# Fitting a minibinder to a bacterial Dabb family protein

Our starting design is a helical minibinder of 94 residues. It lays its second and third helices against a mostly helical patch on the target, a bacterial Dabb family protein.

Target sequence: MLSHIVLFWLKPELTETEVQAFREGLEALKTIPTTRGVYIGTPAPTAPRPVIDTSYSIGITVLFDSIADHDAYQVHPAHQGFLKRFGNCWSKVLIYDFM

Starting binder: SLFERFKERLIEEFAREARRILREQIEAAGGLTEEQEQELEDLAQYIIETFKRAARYIDSEREMERTFRIFIRNARAVLGFEARELAEENARNR

Backbone model:
């Protein structure tokens, strides 16, 4: 089981409509058949703690059975289409892959 | 080992099939510029390298064959979509 965590810092000049389109683009990744789960959200309203980083705009958790399923996801047309359409929307991205 | 030779053979076959798909999609789209064809070639090469990386983590022939089929389907879909998008851009710009 691979956990693929991506945190996006969206560019501040994006309009509310562009941010919503970005979120919908992430939702479309749920159609990719080699995933075991796709979860999308913004910083949760849990009790504040110094170790909790809430500075990102939106995050996605993708679960895979294997690295091969993750790599198939990377080349899937929905993922490639996401990157082409939205790849200029963030100023920073961090990825955590663990298993 | 026989398994590692099987992997090498499937990796070579994937590269050949991905490049065949690339040529088919370029011809089907028609009217692509040299720069646009290079963009598609770069995408095909990225897909080939990604399959090579995936193969490193596969430890059975059944999973290699499954992954090969998935990557072929995905390569055909993404290269076809991108080629058509580029061709439609040319038509709109005329």
């Amino acid at each position: 089981m691979l956990s693929h965590i991506v945190l996006f810092w969206l560019k501040p000049e994006l309009t509310e409509t562009e941010v919503q389109a970005f979120r919908e683009g992430l939702e479309a990744l749920k159609t990719i058949p080699t995933t075991r789960g796709v979860y999308i959200g913004t910083p949760a309203p849990t009790a504040p703690r110094p170790v909790i980083d809430t500075s990102y705009s939106i995050g996605i958790t993708v679960l895979f059975d294997s690295i091969a399923d993750h790599d198939a996801y990377q080349v899937h047309p929905a993922h490639q289409g996401f990157l082409k359409r939205f790849g200029n929307c963030w100023s920073k991205v961090l990825i955590y892959d663990f298993m | 080992s026989l398994f590692e030779r099987f992997k090498e053979r499937l990796i070579e076959e994937f590269a050949r099939e991905a490049r065949r798909i690339l040529r088919e999609q370029i011809e089907a789209a028609g009217g692509l510029t040299e720069e646009q064809e290079q963009e598609l070639e770069d995408l095909a090469q990225y897909i080939i390298e990604t399959f090579k990386r995936a193969a490193r983590y596969i430890d059975s022939e059944r999973e290699m064959e499954r992954t090969f089929r998935i990557f072929i389907r995905n390569a055909r879909a993404v290269l076809g979509f991108e080629a058509r998008e580029l061709a439609e851009e040319n038509a709109r710009n005329r």

Every structure and outcome here is computed, and no binding has been measured.

From binder helix 2, Y46, I47 and T50 gather around target V75, A54 sits against target A68 and D71, and Y57 meets target I67. Helix 3 sets F71 and N74 in the middle of the patch, flanked by salt bridges from R66 to target D69 and from E82 to target K84. Each round alters the running best, which is at first this design.

## Round 1: I70Y

Problem: Binder I70, in helix 3, rests against target T34. Is the I70Y variant predicted to hold the target more tightly?

Solution: Seemingly not; its modelled grip loosens sharply, and no reliable pose emerges. The tyrosine ring may be too bulky for the space isoleucine fills. We keep I70.

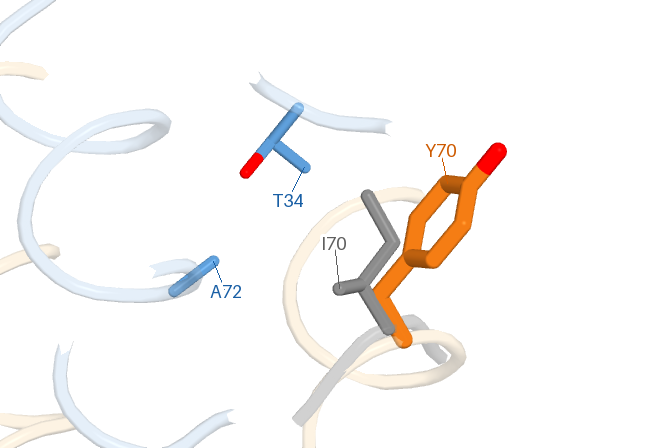
I70Y beside target T34 and A72, with the old side chain gray, the new one orange and target residues blue. These views use one predicted model apiece and draw its polar contacts as dashes; a bond that most other predictions lack is treated as absent in the text.

## Round 2: E41R

Problem: Binder E41, in helix 2, has no lasting contact with the target. Does E41R give better predicted affinity than the running best has?

Solution: No, far poorer predicted affinity, with an uncertain placement. The contacts do not explain this, although reversing a charge could disturb the binder itself. E41 stays.

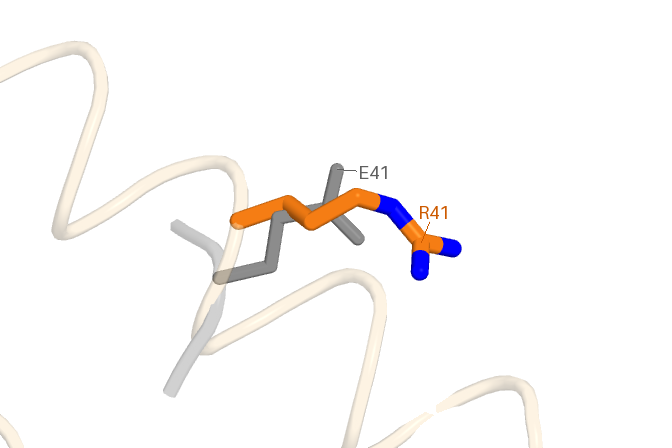
E41R, with no target residue near enough to draw.

## Round 3: R53M

Problem: Binder R53, in helix 2, only grazes target D71. Would you expect the R53M variant to bind less or more avidly than the running best?

Solution: Much less avidly, by prediction, and its position becomes doubtful. Perhaps arginine's positive charge complements the acidic target D71 even without close contact, as neutral methionine cannot. We retain R53.

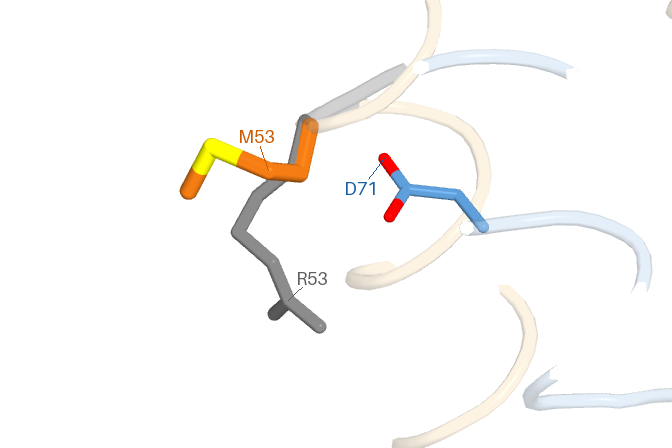
R53M beside target D71.

## Round 4: R66N

Problem: Binder R66, in helix 3, forms a salt bridge with target D69. By your best estimate, does R66N strengthen, weaken or preserve binding?

Solution: It weakens binding greatly, by the computed estimate, leaving no dependable pose. Asparagine is shorter and uncharged, so losing the salt bridge is the likely cause. R66 stays.

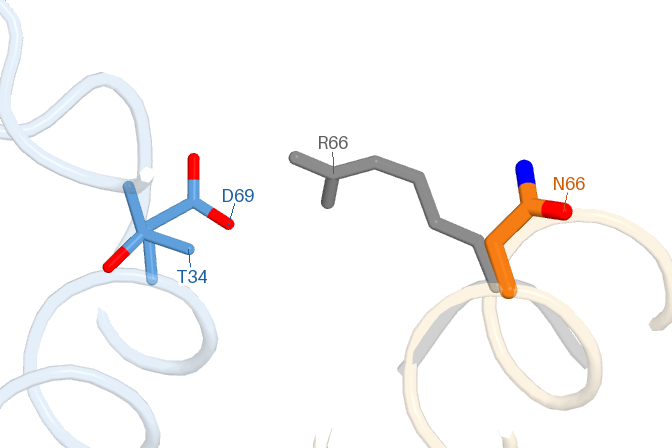
R66N with target T34 and D69.

## Round 5: I70R

Problem: Return to binder I70 and its contact with target T34. Should we expect the I70R variant to hold on more tightly?

Solution: Seemingly not; the predicted grip is far looser and the docking unsettled. Arginine and tyrosine both outsize isoleucine and carry polar groups, suggesting that this spot prefers a compact hydrophobic residue. Isoleucine remains.

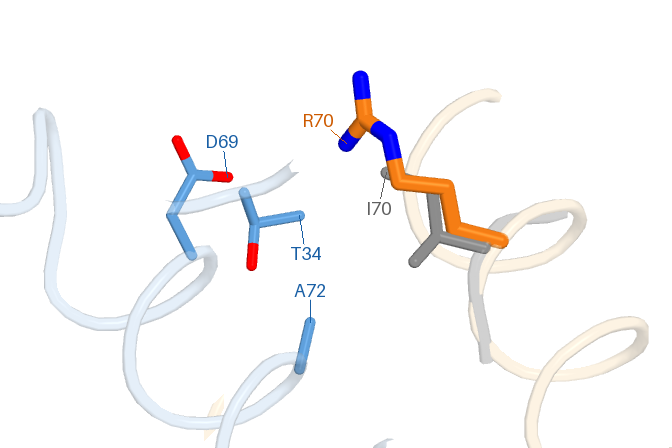
I70R with target T34, D69 and A72.

## Round 6: R56S

Problem: Binder R56, in helix 2, makes no consistent target contact. Does R56S give better predicted affinity than the running best has?

Solution: Yes, better predicted affinity. Serine does not engage the target either, so the contacts offer no explanation and the effect may be indirect. The R56S variant becomes the running best.

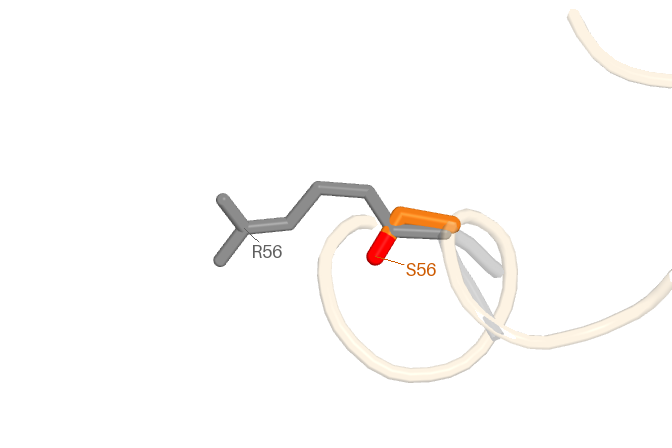
R56S, with no target residue within drawing range.

## Round 7: F71K and N74S

Problem: In binder helix 3, F71 lies against target D71, A72 and V75. Binder N74 hydrogen-bonds to the backbone of target A72 and touches target V75, H76 and P77. With F71K and N74S together, is predicted binding less or more avid?

Solution: Far less avid in the prediction, with no trustworthy arrangement of the partners. Burying a lysine or losing the hydrogen bond could each be costly, but this round cannot separate them. Neither substitution is kept.

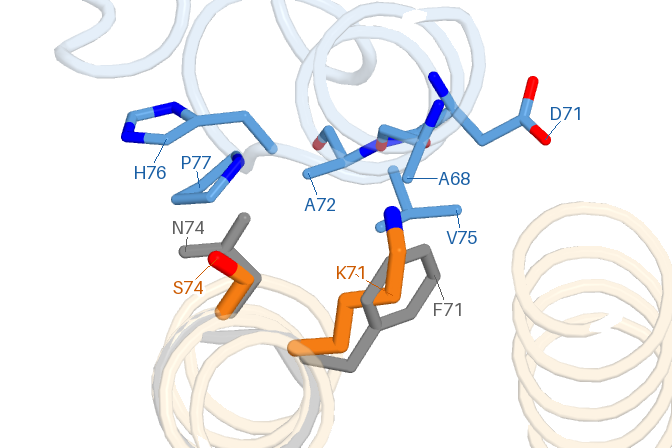
F71K and N74S with target A68, D71, A72, V75, H76 and P77.

## Round 8: L86F

Problem: Binder L86, in helix 3, has no regular partner on the target. Would you estimate that L86F strengthens, weakens or preserves binding?

Solution: It roughly preserves binding, by this estimate. Phenylalanine finds no partner either, so the exchange of hydrophobic residues probably leaves the interface alone. The running best keeps L86.

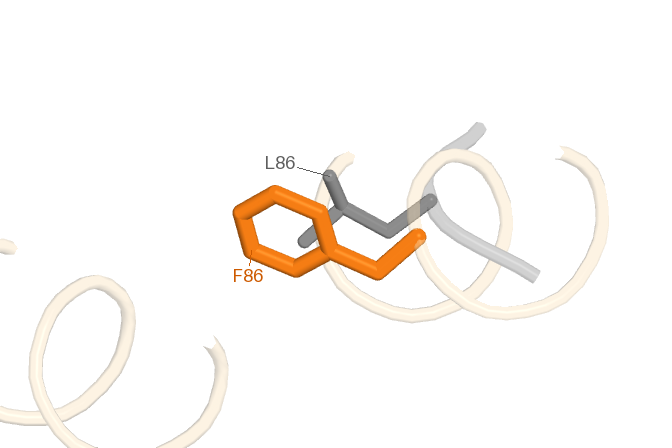
L86F, with no target residue close enough to show.

## Round 9: N74L

Problem: Recall that binder N74 hydrogen-bonds to the target backbone at A72. Does the modelled N74L variant hold on more tightly?

Solution: Seemingly not; its predicted grip slackens greatly, and it cannot be placed with confidence. Leucine is close to asparagine in size, but it presumably leaves a polar backbone group facing a side chain that cannot hydrogen-bond. We discard it.

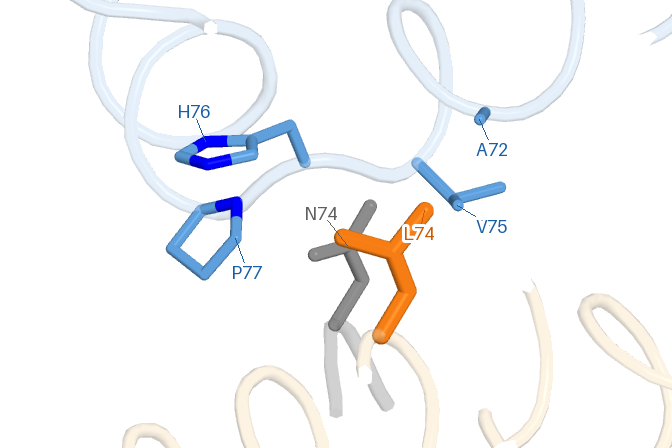
N74L with target A72, V75, H76 and P77.

## Round 10: F71M

Problem: The ring of binder F71 covers target D71, A72 and V75. Does F71M give better predicted affinity?

Solution: No, much poorer predicted affinity, and no clear binding mode. Methionine is hydrophobic too, so the site probably needs the breadth and rigidity of the ring, which lysine also lacks. F71 stays.

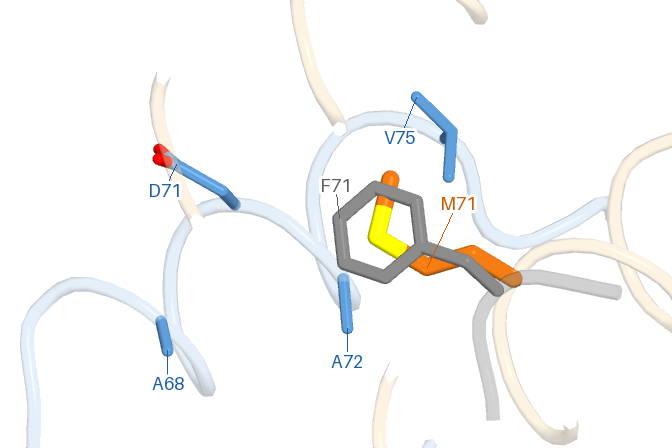
F71M with target A68, D71, A72 and V75.

## Round 11: A54Y

Problem: Binder A54, in helix 2, nestles against target A68 and D71, with a backbone hydrogen bond to the latter. Can you tell me whether the A54Y variant is predicted to bind less or more avidly?

Solution: Much less avidly, as modelled, with no convincing fit. Alanine lets helices approach closely, and tyrosine probably wedges them apart. We keep A54.

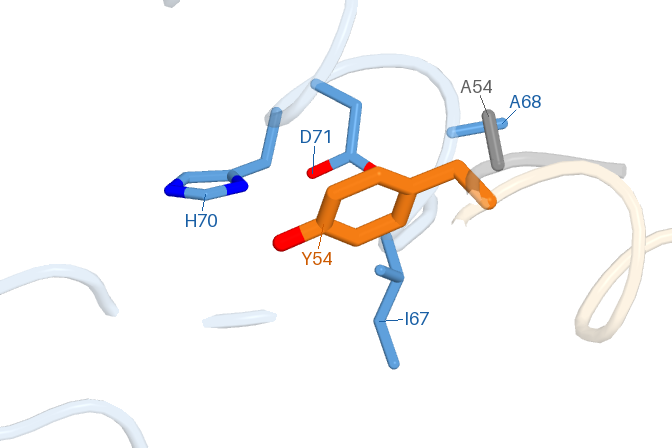
A54Y with target I67, A68, H70 and D71.

## Round 12: N74S

Problem: Now take N74S alone, shortening the binder side chain that reaches target A72, V75, H76 and P77. Do you estimate that it strengthens, weakens or preserves binding?

Solution: It weakens predicted binding severely, and the pose is unreliable. Serine may be too short to maintain contacts on which this running best depends. N74S could thus account for round 7, though the effect of F71K alone remains unknown. The running best is unchanged.

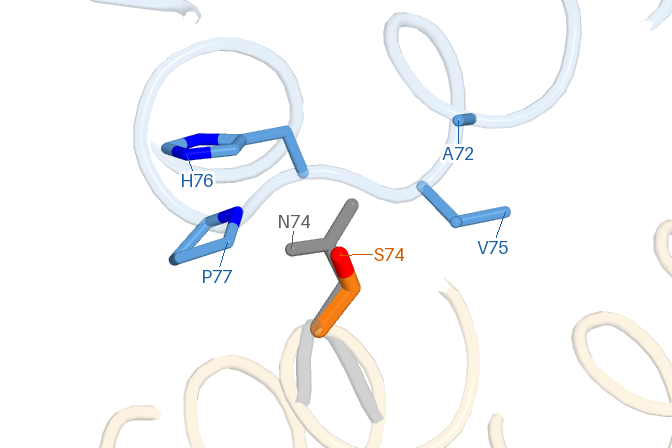
N74S with target A72, V75, H76 and P77.

## Round 13: Y57T and I70A

Problem: Binder Y57, in helix 2, leans on target I67, while binder I70 meets target T34. Is the variant with Y57T and I70A expected to hold on more tightly?

Solution: Seemingly not; its computed grip is far weaker and its placement unclear. Both substitutions shrink side chains and may leave gaps, but we cannot blame either individually. Both are dropped.

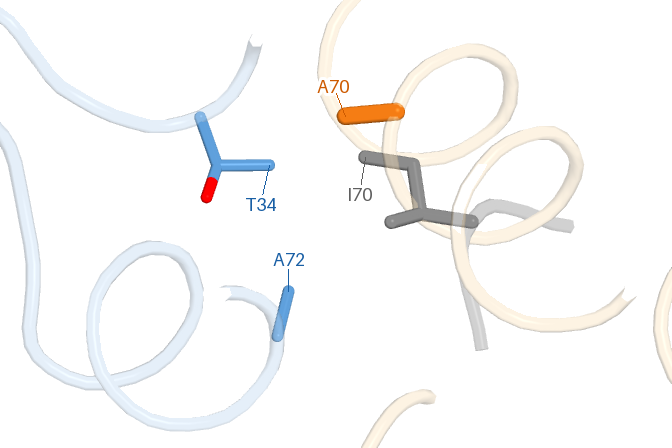
I70A with target T34 and A72.

## Round 14: R66H

Problem: Consider again the salt bridge from binder R66 to target D69. Does R66H give better computed affinity?

Solution: No, far poorer computed affinity, without a settled pose. Histidine is shorter than arginine and mostly neutral. Together with R66N, this suggests a need for reach and positive charge. Arginine stays.

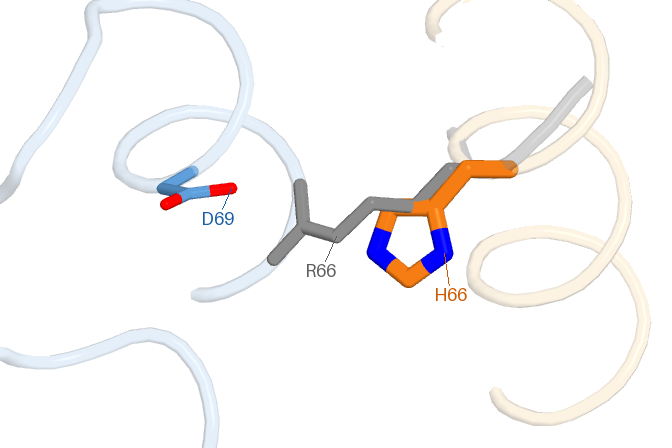
R66H beside target D69.

## Round 15: F81E

Problem: Binder F81, in helix 3, keeps no stable contact with the target. Would you predict that the F81E variant binds less or more avidly than the running best?

Solution: Far more avidly, by prediction. E81 itself only brushes target P77, but binder E85, a helical turn away, gains a salt bridge with target K84. Replacing an aromatic ring with a negative charge may help this stretch settle near that lysine. F81E joins R56S in the running best.

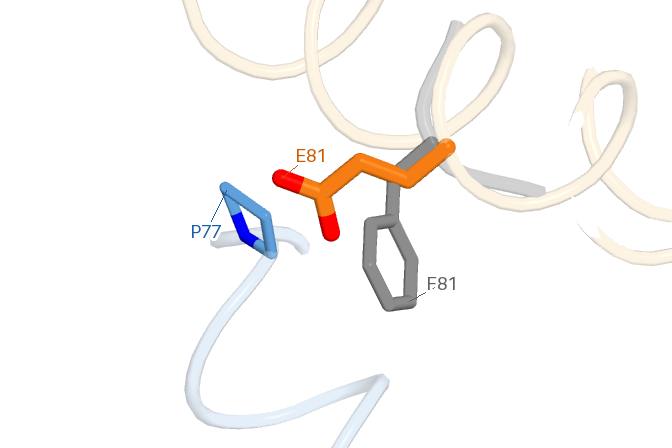
F81E beside target P77.

## Round 16: Y46W and N74S

Problem: Binder Y46, in helix 2, touches target V75, and binder N74 bonds to the backbone of target A72 while meeting target V75, H76 and P77. What is your estimate: do Y46W and N74S together strengthen, weaken or preserve binding?

Solution: They strengthen it, by the computed estimate. Binder W46 spans target V75 and Q80, while S74 loses the hydrogen bond and touches only target V75. Elsewhere, binder E85 now also lies against target K84, and binder I47 leaves target V75.

Why is serine tolerated now? The larger tryptophan ring may compensate, or F81E may have made the hydrogen bond dispensable. Y46W is not tested alone, so we cannot assign credit. Both substitutions enter the running best.

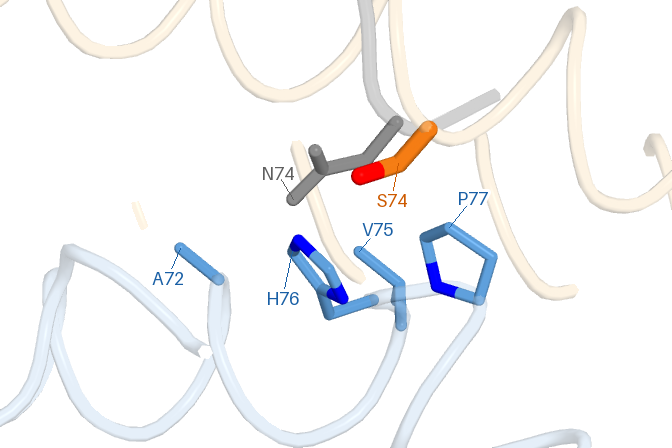
N74S amid target A72, V75, H76 and P77.

## Round 17: V78Y

Problem: Binder V78, in helix 3, fits against target P77 and Q80. Is the V78Y variant predicted to hold on more tightly?

Solution: Seemingly not; its modelled grip loosens drastically, and no credible pose remains. Tyrosine is probably too large for the space valine occupies. We keep V78.

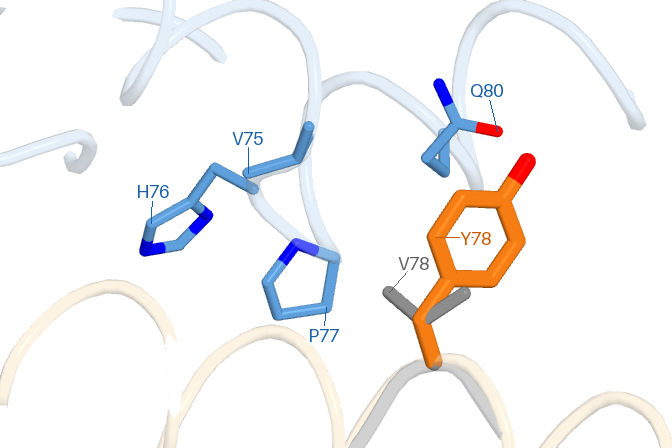
V78Y with target V75, H76, P77 and Q80.

## What this target asks of a binder

The best design overall carries Y46W, R56S, N74S and F81E. It is predicted to be far better than the start, and its interface is modelled with confidence.

Final binder: SLFERFKERLIEEFAREARRILREQIEAAGGLTEEQEQELEDLAQWIIETFKRAASYIDSEREMERTFRIFIRSARAVLGEEARELAEENARNR

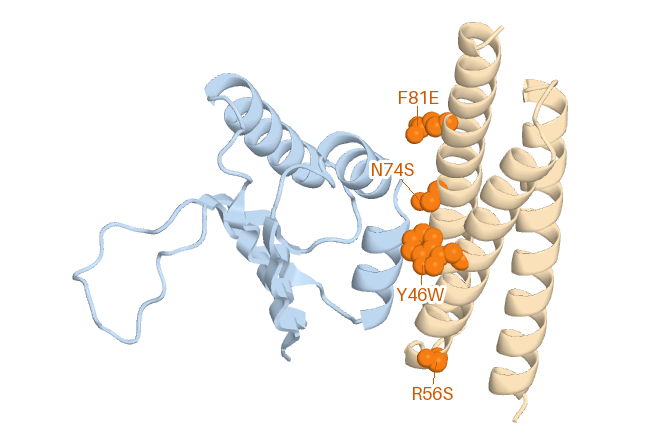
The final complex, with the target pale blue, the binder pale orange and side chains that differ from the start as orange spheres.

The predictions favor aromatic cover around target V75, supplied by binder F71 and W46 with T50 alongside. Around this centre they favor a close fit: small A54 against target A68 and D71, compact hydrophobic I70 against target T34, and V78 against target P77 and Q80. Binder Y57 covers target I67, though its separate importance is untested.

At the edges, they favor complementary charges, with the long, positive R66 facing target D69 and the acidic E82 and E85 facing target K84. Binder positions with little or no contact matter too: the predictions prefer E41, R53, S56 and especially E81 to the alternatives seen.

They disfavor large side chains at binder positions 54, 70 and 78, losing the ring at 71, and shorter, neutral residues at 66. Position 74 depends on its surroundings: replacing asparagine alone with leucine or serine is very costly in the predictions, and serine succeeds only in the design that also carries W46 and E81.